Tuning an antibody Fv against arsenate reductase

The starting design is an antibody Fv set against arsenate reductase (glutaredoxin) from a Marinimicrobia bacterium. Its heavy chain (HC) sits mainly on target loops, while its light chain (LC) leans mostly on helices. Every structure and binding outcome here comes from computation, not measurement.

Target sequence: MRILEDLNIDYEVINYLKDPPSIDDLKIISKKLNLRPKQFIRKGEKDFLNNSINCFIDDDTKLFELMNMYPKIIERPIILINEKGCIGRPPENIYKII

Starting design: VH: QVQLVQSGAEVKKPGSSVKVSCKASGGTFSSFAYSWVRQAPGQGLEWMGSINIKKGTTNYAQKFQGRVTITADESTSTAYMELSSLRSEDTAVYYCARADTLVPDHWGQGTLVTVSS VL: DIQMTQSPSSVSASVGDRVTITCRASQGIDRLLNWYQQKPGKAPKLLIYAASFLQSGVPSRFSGSGSGTDFTLTISSLQPEDFATYYCQQFYKLTTFGQGTKVEIK

The two are predicted to dock like this:
């Protein structure tokens, strides 16, 4: 995030652990990322495996509900700038949304 | 669909001013930054300045500081560039460009301003 | 002000040639550099942003590289529609354009 601070760019890092995103927030995040929820879901998470979430992998509405219920399955870090966002792994992805 | 539509060509006398408009459609006008870039005949691109509507800040190239004023009207979704004390060297095509953050993603069609006596 | 110097000023090339254009910044600009294509009478078209990212809809024969002060735009196999003028632009501190490189038919 050093380049964003050096350029005085306002950004948001999604803090799902303290305040899990609402379903509406997740839809906004999906739009800013330009990714379907299956593209920013952590398939190796315990909650993903234990709740057989792969059965719903093509159902965006259901995945948003499950992400709200089990926030640890949401990919991280997610960085939002204005109308865009990126997954900050690898770190150079931040340059895609400046 | 984002469109930036600029005002029509103008012919101006030396010493006068010109105000070029850039009407944006598609998306939320106030979420973007708008830049002005000019190009004299046969010459390269020259950045003049920008406005970040959300932050309420403007920045100008040193060369134009004191002669250029960039403004925006949110009620009409229109950005403006006014250049004063015109000289023949100011004859150019003037472009507006929009950026979500810093990298322009859309350009207006250009406005020819001719300064002649 | 950060000055951007392009080389060469012009290049004469044939369809199928590999064309390389360079841009040098007067101070470090990280990777905050764009490349544009401009055809006569048209607005500039963004090709590459942040040194190396290809803009949507731009053919993959265009690529960019570099960081710091030295940057390169490469057209791997020149096509008839690529005869145009190319500009670099830094956006690290305010913004400035390079002077342009004209790519013309040999």
């Amino acid at each position: 995030m050093r380049i964003l601070e050096d350029l005085n760019i306002d950004y948001e890092v999604i803090n799902y652990l303290k305040d899990p995103p609402s379903i509406d927030d997740l839809k906004i995040i999906s739009k800013k990322l330009n990714l379907r929820p299956k593209q920013f879901i952590r398939k190796g998470e315990k909650d993903f495996l234990n709740n057989s979430i792969n059965c719903f992998i093509d159902d965006d509405t259901k995945l948003f509900e499950l992400m709200n219920m089990y926030p640890k399955i949401i990919e991280r870090p997610i960085i939002l700038i204005n109308e865009k966002g990126c997954i900050g792994r690898p770190p150079e992805n931040i340059y895609k949304i400046i | 669909q984002v469109q930036l539509v600029q005002s029509g060509a103008e012919v101006k006398k030396p010493g006068s001013s010109v105000k070029v408009s850039c009407k944006a459609s598609g998306g939320t006008f106030s979420s973007f930054a708008y830049s002005w870039v000019r190009q004299a005949p046969g010459q390269g691109l020259e950045w003049m300045g920008s406005i970040n509507i959300k932050k309420g800040t403007t920045n100008y190239a040193q060369k134009f500081q004191g002669r250029v004023t960039i403004t925006a009207d949110e009620s009409t979704s229109t950005a403006y560039m006014e250049l004063s004390s015109l000289r023949s060297e100011d004859t150019a095509v003037y472009y507006c460009a929009r950026a979500d953050t810093l990298v322009p993603d859309h350009w207006g069609q250009g406005t020819l301003v001719t300064v002649s006596s | 002000d950060i000055q951007m110097t392009q080389s060469p000023s012009s290049v004469s090339a044939s369809v199928g040639d590999r064309v390389t254009i360079t841009c040098r910044a007067s101070q470090g600009i990280d990777r905050l550099l764009n490349w544009y294509q401009q055809k006569p009478g048209k607005a500039p078209k963004l090709l590459i942003y942040a040194a190396s990212f290809l803009q949507s809809g731009v053919p993959s024969r265009f690529s960019g590289s570099g960081s710091g002060t030295d940057f390169t735009l490469t057209i791997s196999s020149l096509q008839p529609e690529d005869f145009a003028t190319y500009y670099c632009q830094q956006f690290y501190k305010l913004t400035t354009f390079g002077q342009g490189t004209k790519v013309e038919i040999k």

Numbering runs sequentially along each chain. The third HC loop and the LC share a hydrophobic patch of target I3, L7, I9, I81, Y95 and I98, with hydrogen bonds to target N8, N82 and E83 alongside. Each variant is built from the best design so far, the incumbent, and compared with it.

1. What does HC D100->E + LC D30->E do? HC D100 hydrogen-bonds to target N82 and E83, while LC D30 touches target I3 and bonds to Y95. The predicted effect is negative. The variant has no reliable pose, but since both charges are kept, the extra length may be the trouble.

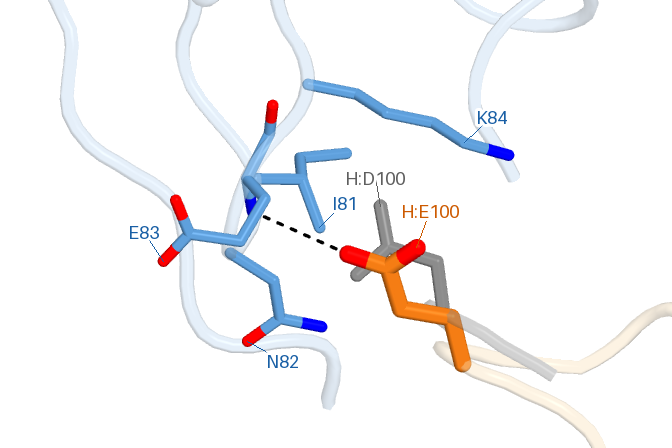
HC D100->E beside target N82, E83 and K84, with the old side chain gray, the new one orange and target residues blue. Only one of the repeated predictions is pictured each time, with dashes for its possible hydrogen bonds; some don't hold up in repeat predictions, and the text doesn't count them.

2. How does HC K55->T + LC D30->E + LC Y49->F fare? The original residues contact the target's N8 backbone, I3 and Y95, and K96, respectively. The modelled interface deteriorates sharply. With no dependable placement, the loss cannot be traced to one substitution.

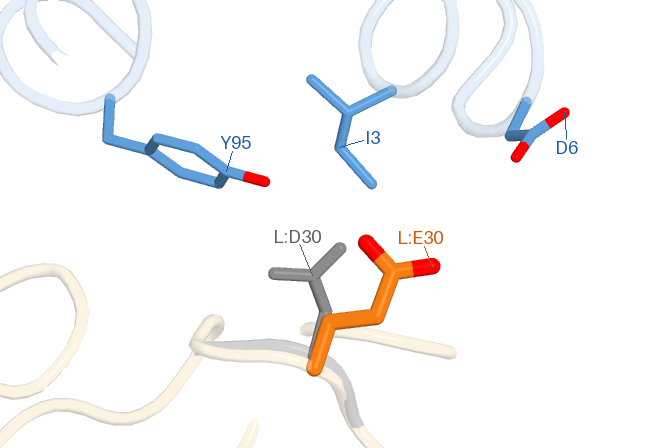
LC D30->E, overlaid on the incumbent's pose, near target I3, D6 and Y95.

3. What about HC S31->Y + LC D30->N? The serine hydrogen-bonds to target E83, and the aspartate to target Y95. Here the predicted effect is negative. The new contacts are uncertain, and either added bulk or lost charge could be responsible.

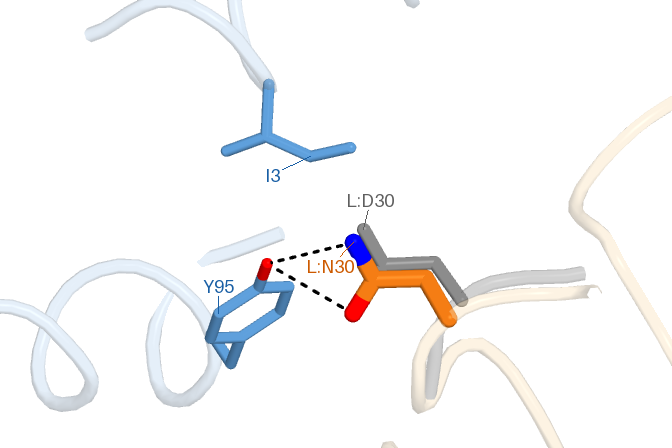
LC D30->N with target I3 and Y95.

4. What follows from HC V103->Y + LC R31->I? The valine rests against target I98, and the arginine against target Y95. The predicted effect is strongly negative. No trustworthy pose emerges, though tyrosine may be too large for the valine's place.

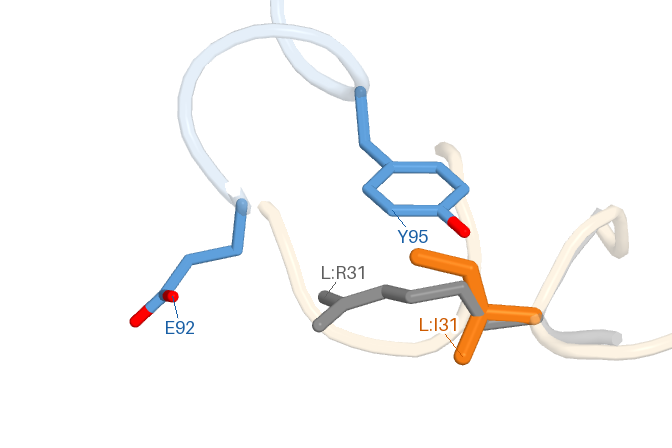
LC R31->I, overlaid on the incumbent's pose, near target E92 and Y95.

5. How does the interface respond to HC S31->N + HC T101->P? S31 bonds to target E83, while T101 lies against target I9, I81 and I98 and bonds to N82. The modelled interface improves, making this the incumbent. HC P101 keeps the isoleucine contacts without the hydrogen bond, and HC N31 bonds to target N82 through its backbone. Elsewhere, HC T28 and K54 gain bonds to target E83 and N82, respectively, and HC K55 forms a salt bridge with target D10, although some other contacts lapse. Proline may steady the loop, but neither substitution is tested alone.

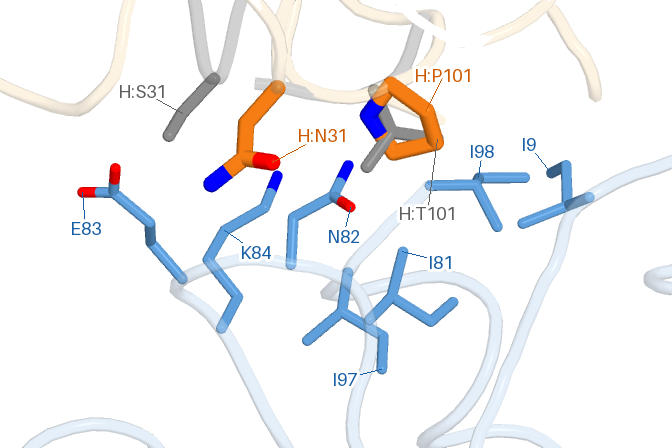
HC T101->P + HC S31->N among target I9, I81, N82, E83 and I98.

6. Where does HC P101->Y + LC D30->V lead? The proline sits among the target's isoleucines, and the aspartate bonds to target Y95. The result is a large deterioration of the modelled interface. The variant cannot be placed with confidence; tyrosine may crowd the site, and valine's side chain cannot hydrogen-bond.

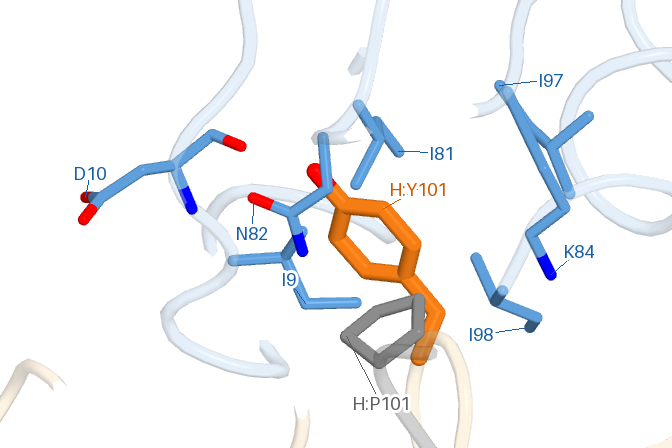
HC P101->Y, overlaid on the incumbent's pose, near target I9, I81 and I98.

7. What happens with HC D100->L + LC Y49->F? The aspartate now bonds to target N82 and K84, and the tyrosine leans on target K96. The modelled interface deteriorates badly, leaving no clear pose. Both substitutions remove polar groups, which may matter at these sites.

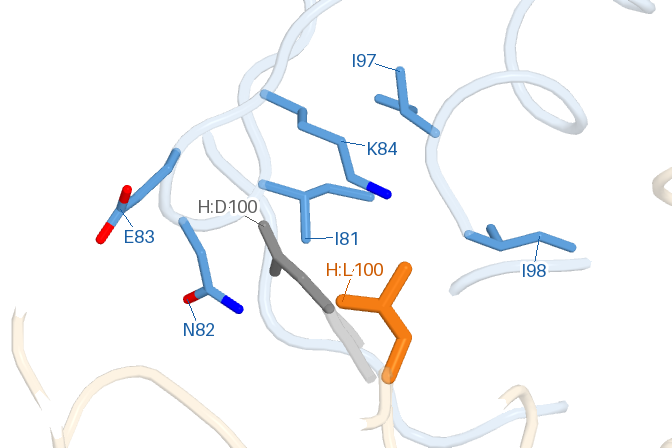
HC D100->L, overlaid on the incumbent's pose, near target N82, E83 and K84.

8. Does HC D100->E + LC D30->T change anything? The HC aspartate bonds to target N82 and K84, the LC aspartate to target Y95. Its predicted effect is negative. HC E100 holds target K84 but loses N82, LC T30 only grazes target Y95, and HC T28 loses its bond to target E83. Thinner hydrogen bonding is a plausible cause.

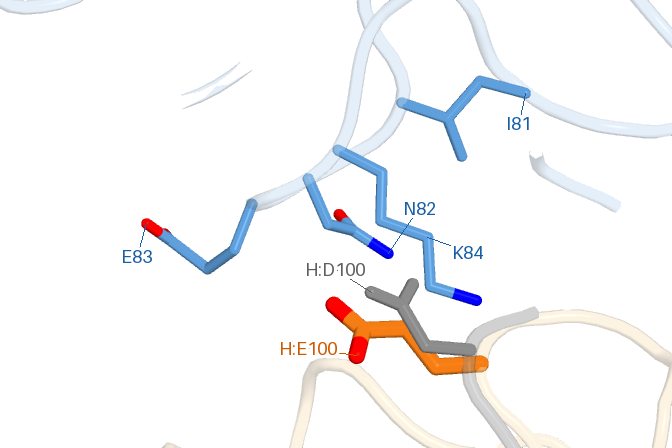
HC D100->E with target I81, N82, E83 and K84.

9. What comes of HC A99->G + LC Y92->R? The alanine has no lasting target contact, and the tyrosine just brushes target L7. The predicted effect is positive, and both substitutions join the incumbent. LC R92 forms a salt bridge with target D6, while HC G99 stays out of contact. HC L102 gains a backbone bond with target I98 and LC L32 meets target I3, though HC bonds to target N8, N82 and E83 drop away. The charge pair is a likely contributor, but glycine could also help by letting the loop adjust.

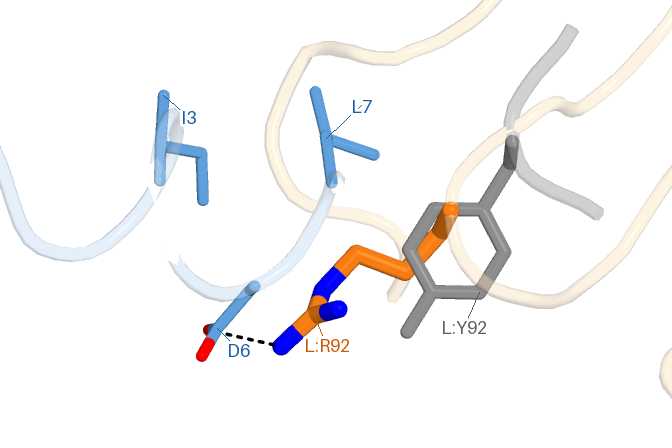
LC Y92->R beside target I3, D6 and L7.

10. How does LC L32->M + LC Y49->W compare? The leucine touches target I3, L7 and Y95, and the tyrosine lies on target K96 and now bonds to its backbone. The modelled interface deteriorates severely. No convincing pose remains, perhaps because tryptophan is larger and lacks the hydroxyl, or because methionine fits less snugly.

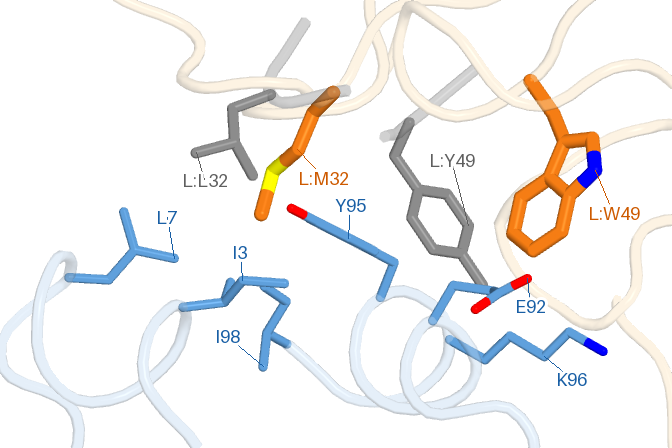
LC L32->M + LC Y49->W with target I3, L7, Y95 and K96.

11. And HC L102->F + LC Y49->V? The leucine contacts target L7 and I9 and pairs backbones with I98, while the tyrosine holds target K96. A strongly negative predicted effect follows. The contacts are unresolved, but phenylalanine may be too bulky or valine too short.

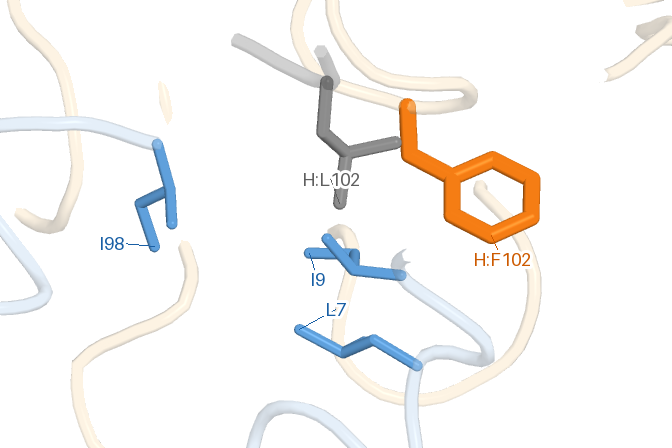
HC L102->F near target L7, I9 and I98.

12. What is the effect of HC D100->G + LC L32->F? The aspartate's backbone bonds to target K84, and the leucine nestles against target I3, L7 and Y95. The modelled interface deteriorates greatly, with no settled arrangement. Glycine could loosen the loop, or the aromatic ring could overfill the leucine's space.

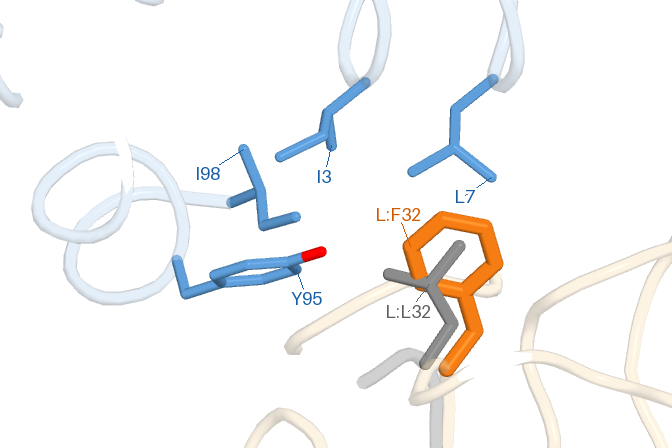
LC L32->F among target I3, L7, Y95 and I98.

13. How does HC A33->S + HC L102->V + LC L33->V turn out? Only HC L102 steadily touches the target, at L7, I9 and the I98 backbone. The modelled interface improves, and all three pass into the incumbent. HC V102 keeps the backbone bond and lies against target I9 and I98, while LC F91 picks up target L7. The smaller side chain may let the loops settle together, although HC S33 and LC V33, still without steady contacts, could contribute indirectly.

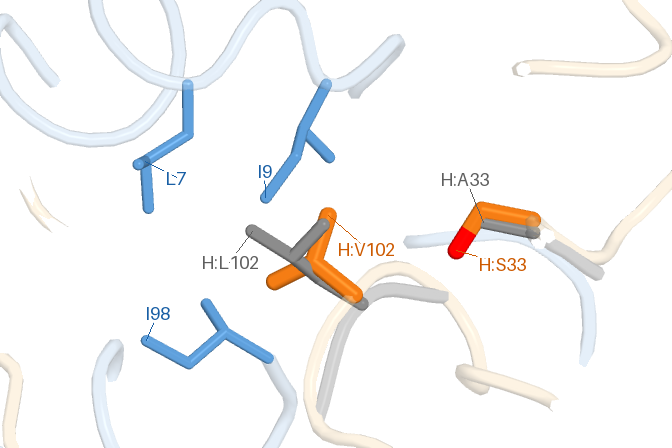
HC L102->V + HC A33->S with target L7, I9 and I98.

14. What does HC D100->G + HC V103->E + LC F91->G bring? The aspartate bonds to target K84, the valine touches and pairs backbones with target I98, and the phenylalanine covers target L7 and I98. The predicted effect is heavily negative. There is no firm pose, but removing a ring and adding charge would probably both disrupt hydrophobic packing.

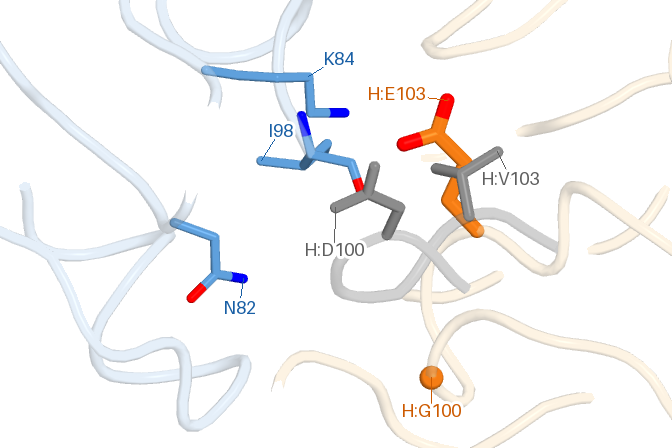
HC D100->G + HC V103->E, overlaid on the incumbent's pose, near target N82, K84 and I98.

15. What of HC K55->L + LC F91->V? The lysine bonds to target N8 and pairs with target D10, while the phenylalanine spans target L7 and I98. The modelled interface deteriorates steeply. The new contacts cannot be read reliably, though leucine cannot keep the salt bridge and valine offers less surface, either of which may explain it.

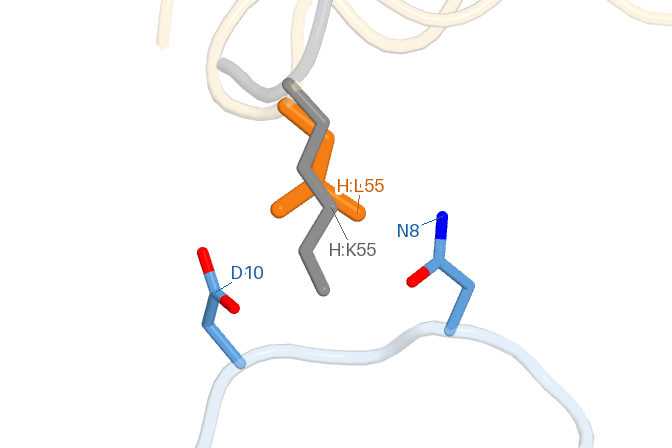
HC K55->L, overlaid on the incumbent's pose, near target N8 and D10.

The best design is variant 13, carrying HC S31->N + HC A33->S + HC A99->G + HC T101->P + HC L102->V + LC L33->V + LC Y92->R. It is predicted to be far better than the start, with moderate confidence in its modelled interface.

Final design: VH: QVQLVQSGAEVKKPGSSVKVSCKASGGTFSNFSYSWVRQAPGQGLEWMGSINIKKGTTNYAQKFQGRVTITADESTSTAYMELSSLRSEDTAVYYCARGDPVVPDHWGQGTLVTVSS VL: DIQMTQSPSSVSASVGDRVTITCRASQGIDRLVNWYQQKPGKAPKLLIYAASFLQSGVPSRFSGSGSGTDFTLTISSLQPEDFATYYCQQFRKLTTFGQGTKVEIK

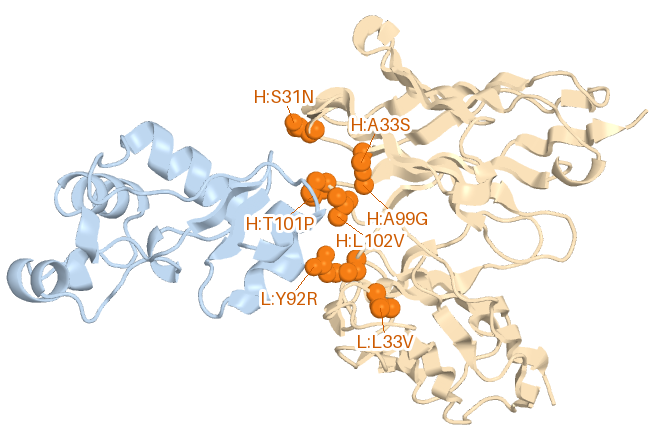
The final complex, with the target pale blue, the binder pale orange and side chains that differ from the start as orange spheres.

For this target, the predictions favor compact nonpolar residues at HC 101 to 103, covering target I9, I81 and I98 and pairing backbones with I98. LC L32 and F91 extend that packing to target I3 and L7, while LC R31, Y49, A50 and F53 cover target Y95 and K96. Around the edge, they favor complementary charges and hydrogen bonds: LC R92 for target D6, HC K55 for target N8 and D10, and HC N31 and K54 for target N82.

They disfavor aromatic bulk at HC 101 to 103 and shrinking LC F91. Every variant replacing HC K55, HC D100, LC D30, LC L32 or LC Y49 also fares worse, although the final contacts do not explain a preference for LC D30. Because substitutions always come in groups, these are inferences from combinations rather than verdicts on single residues.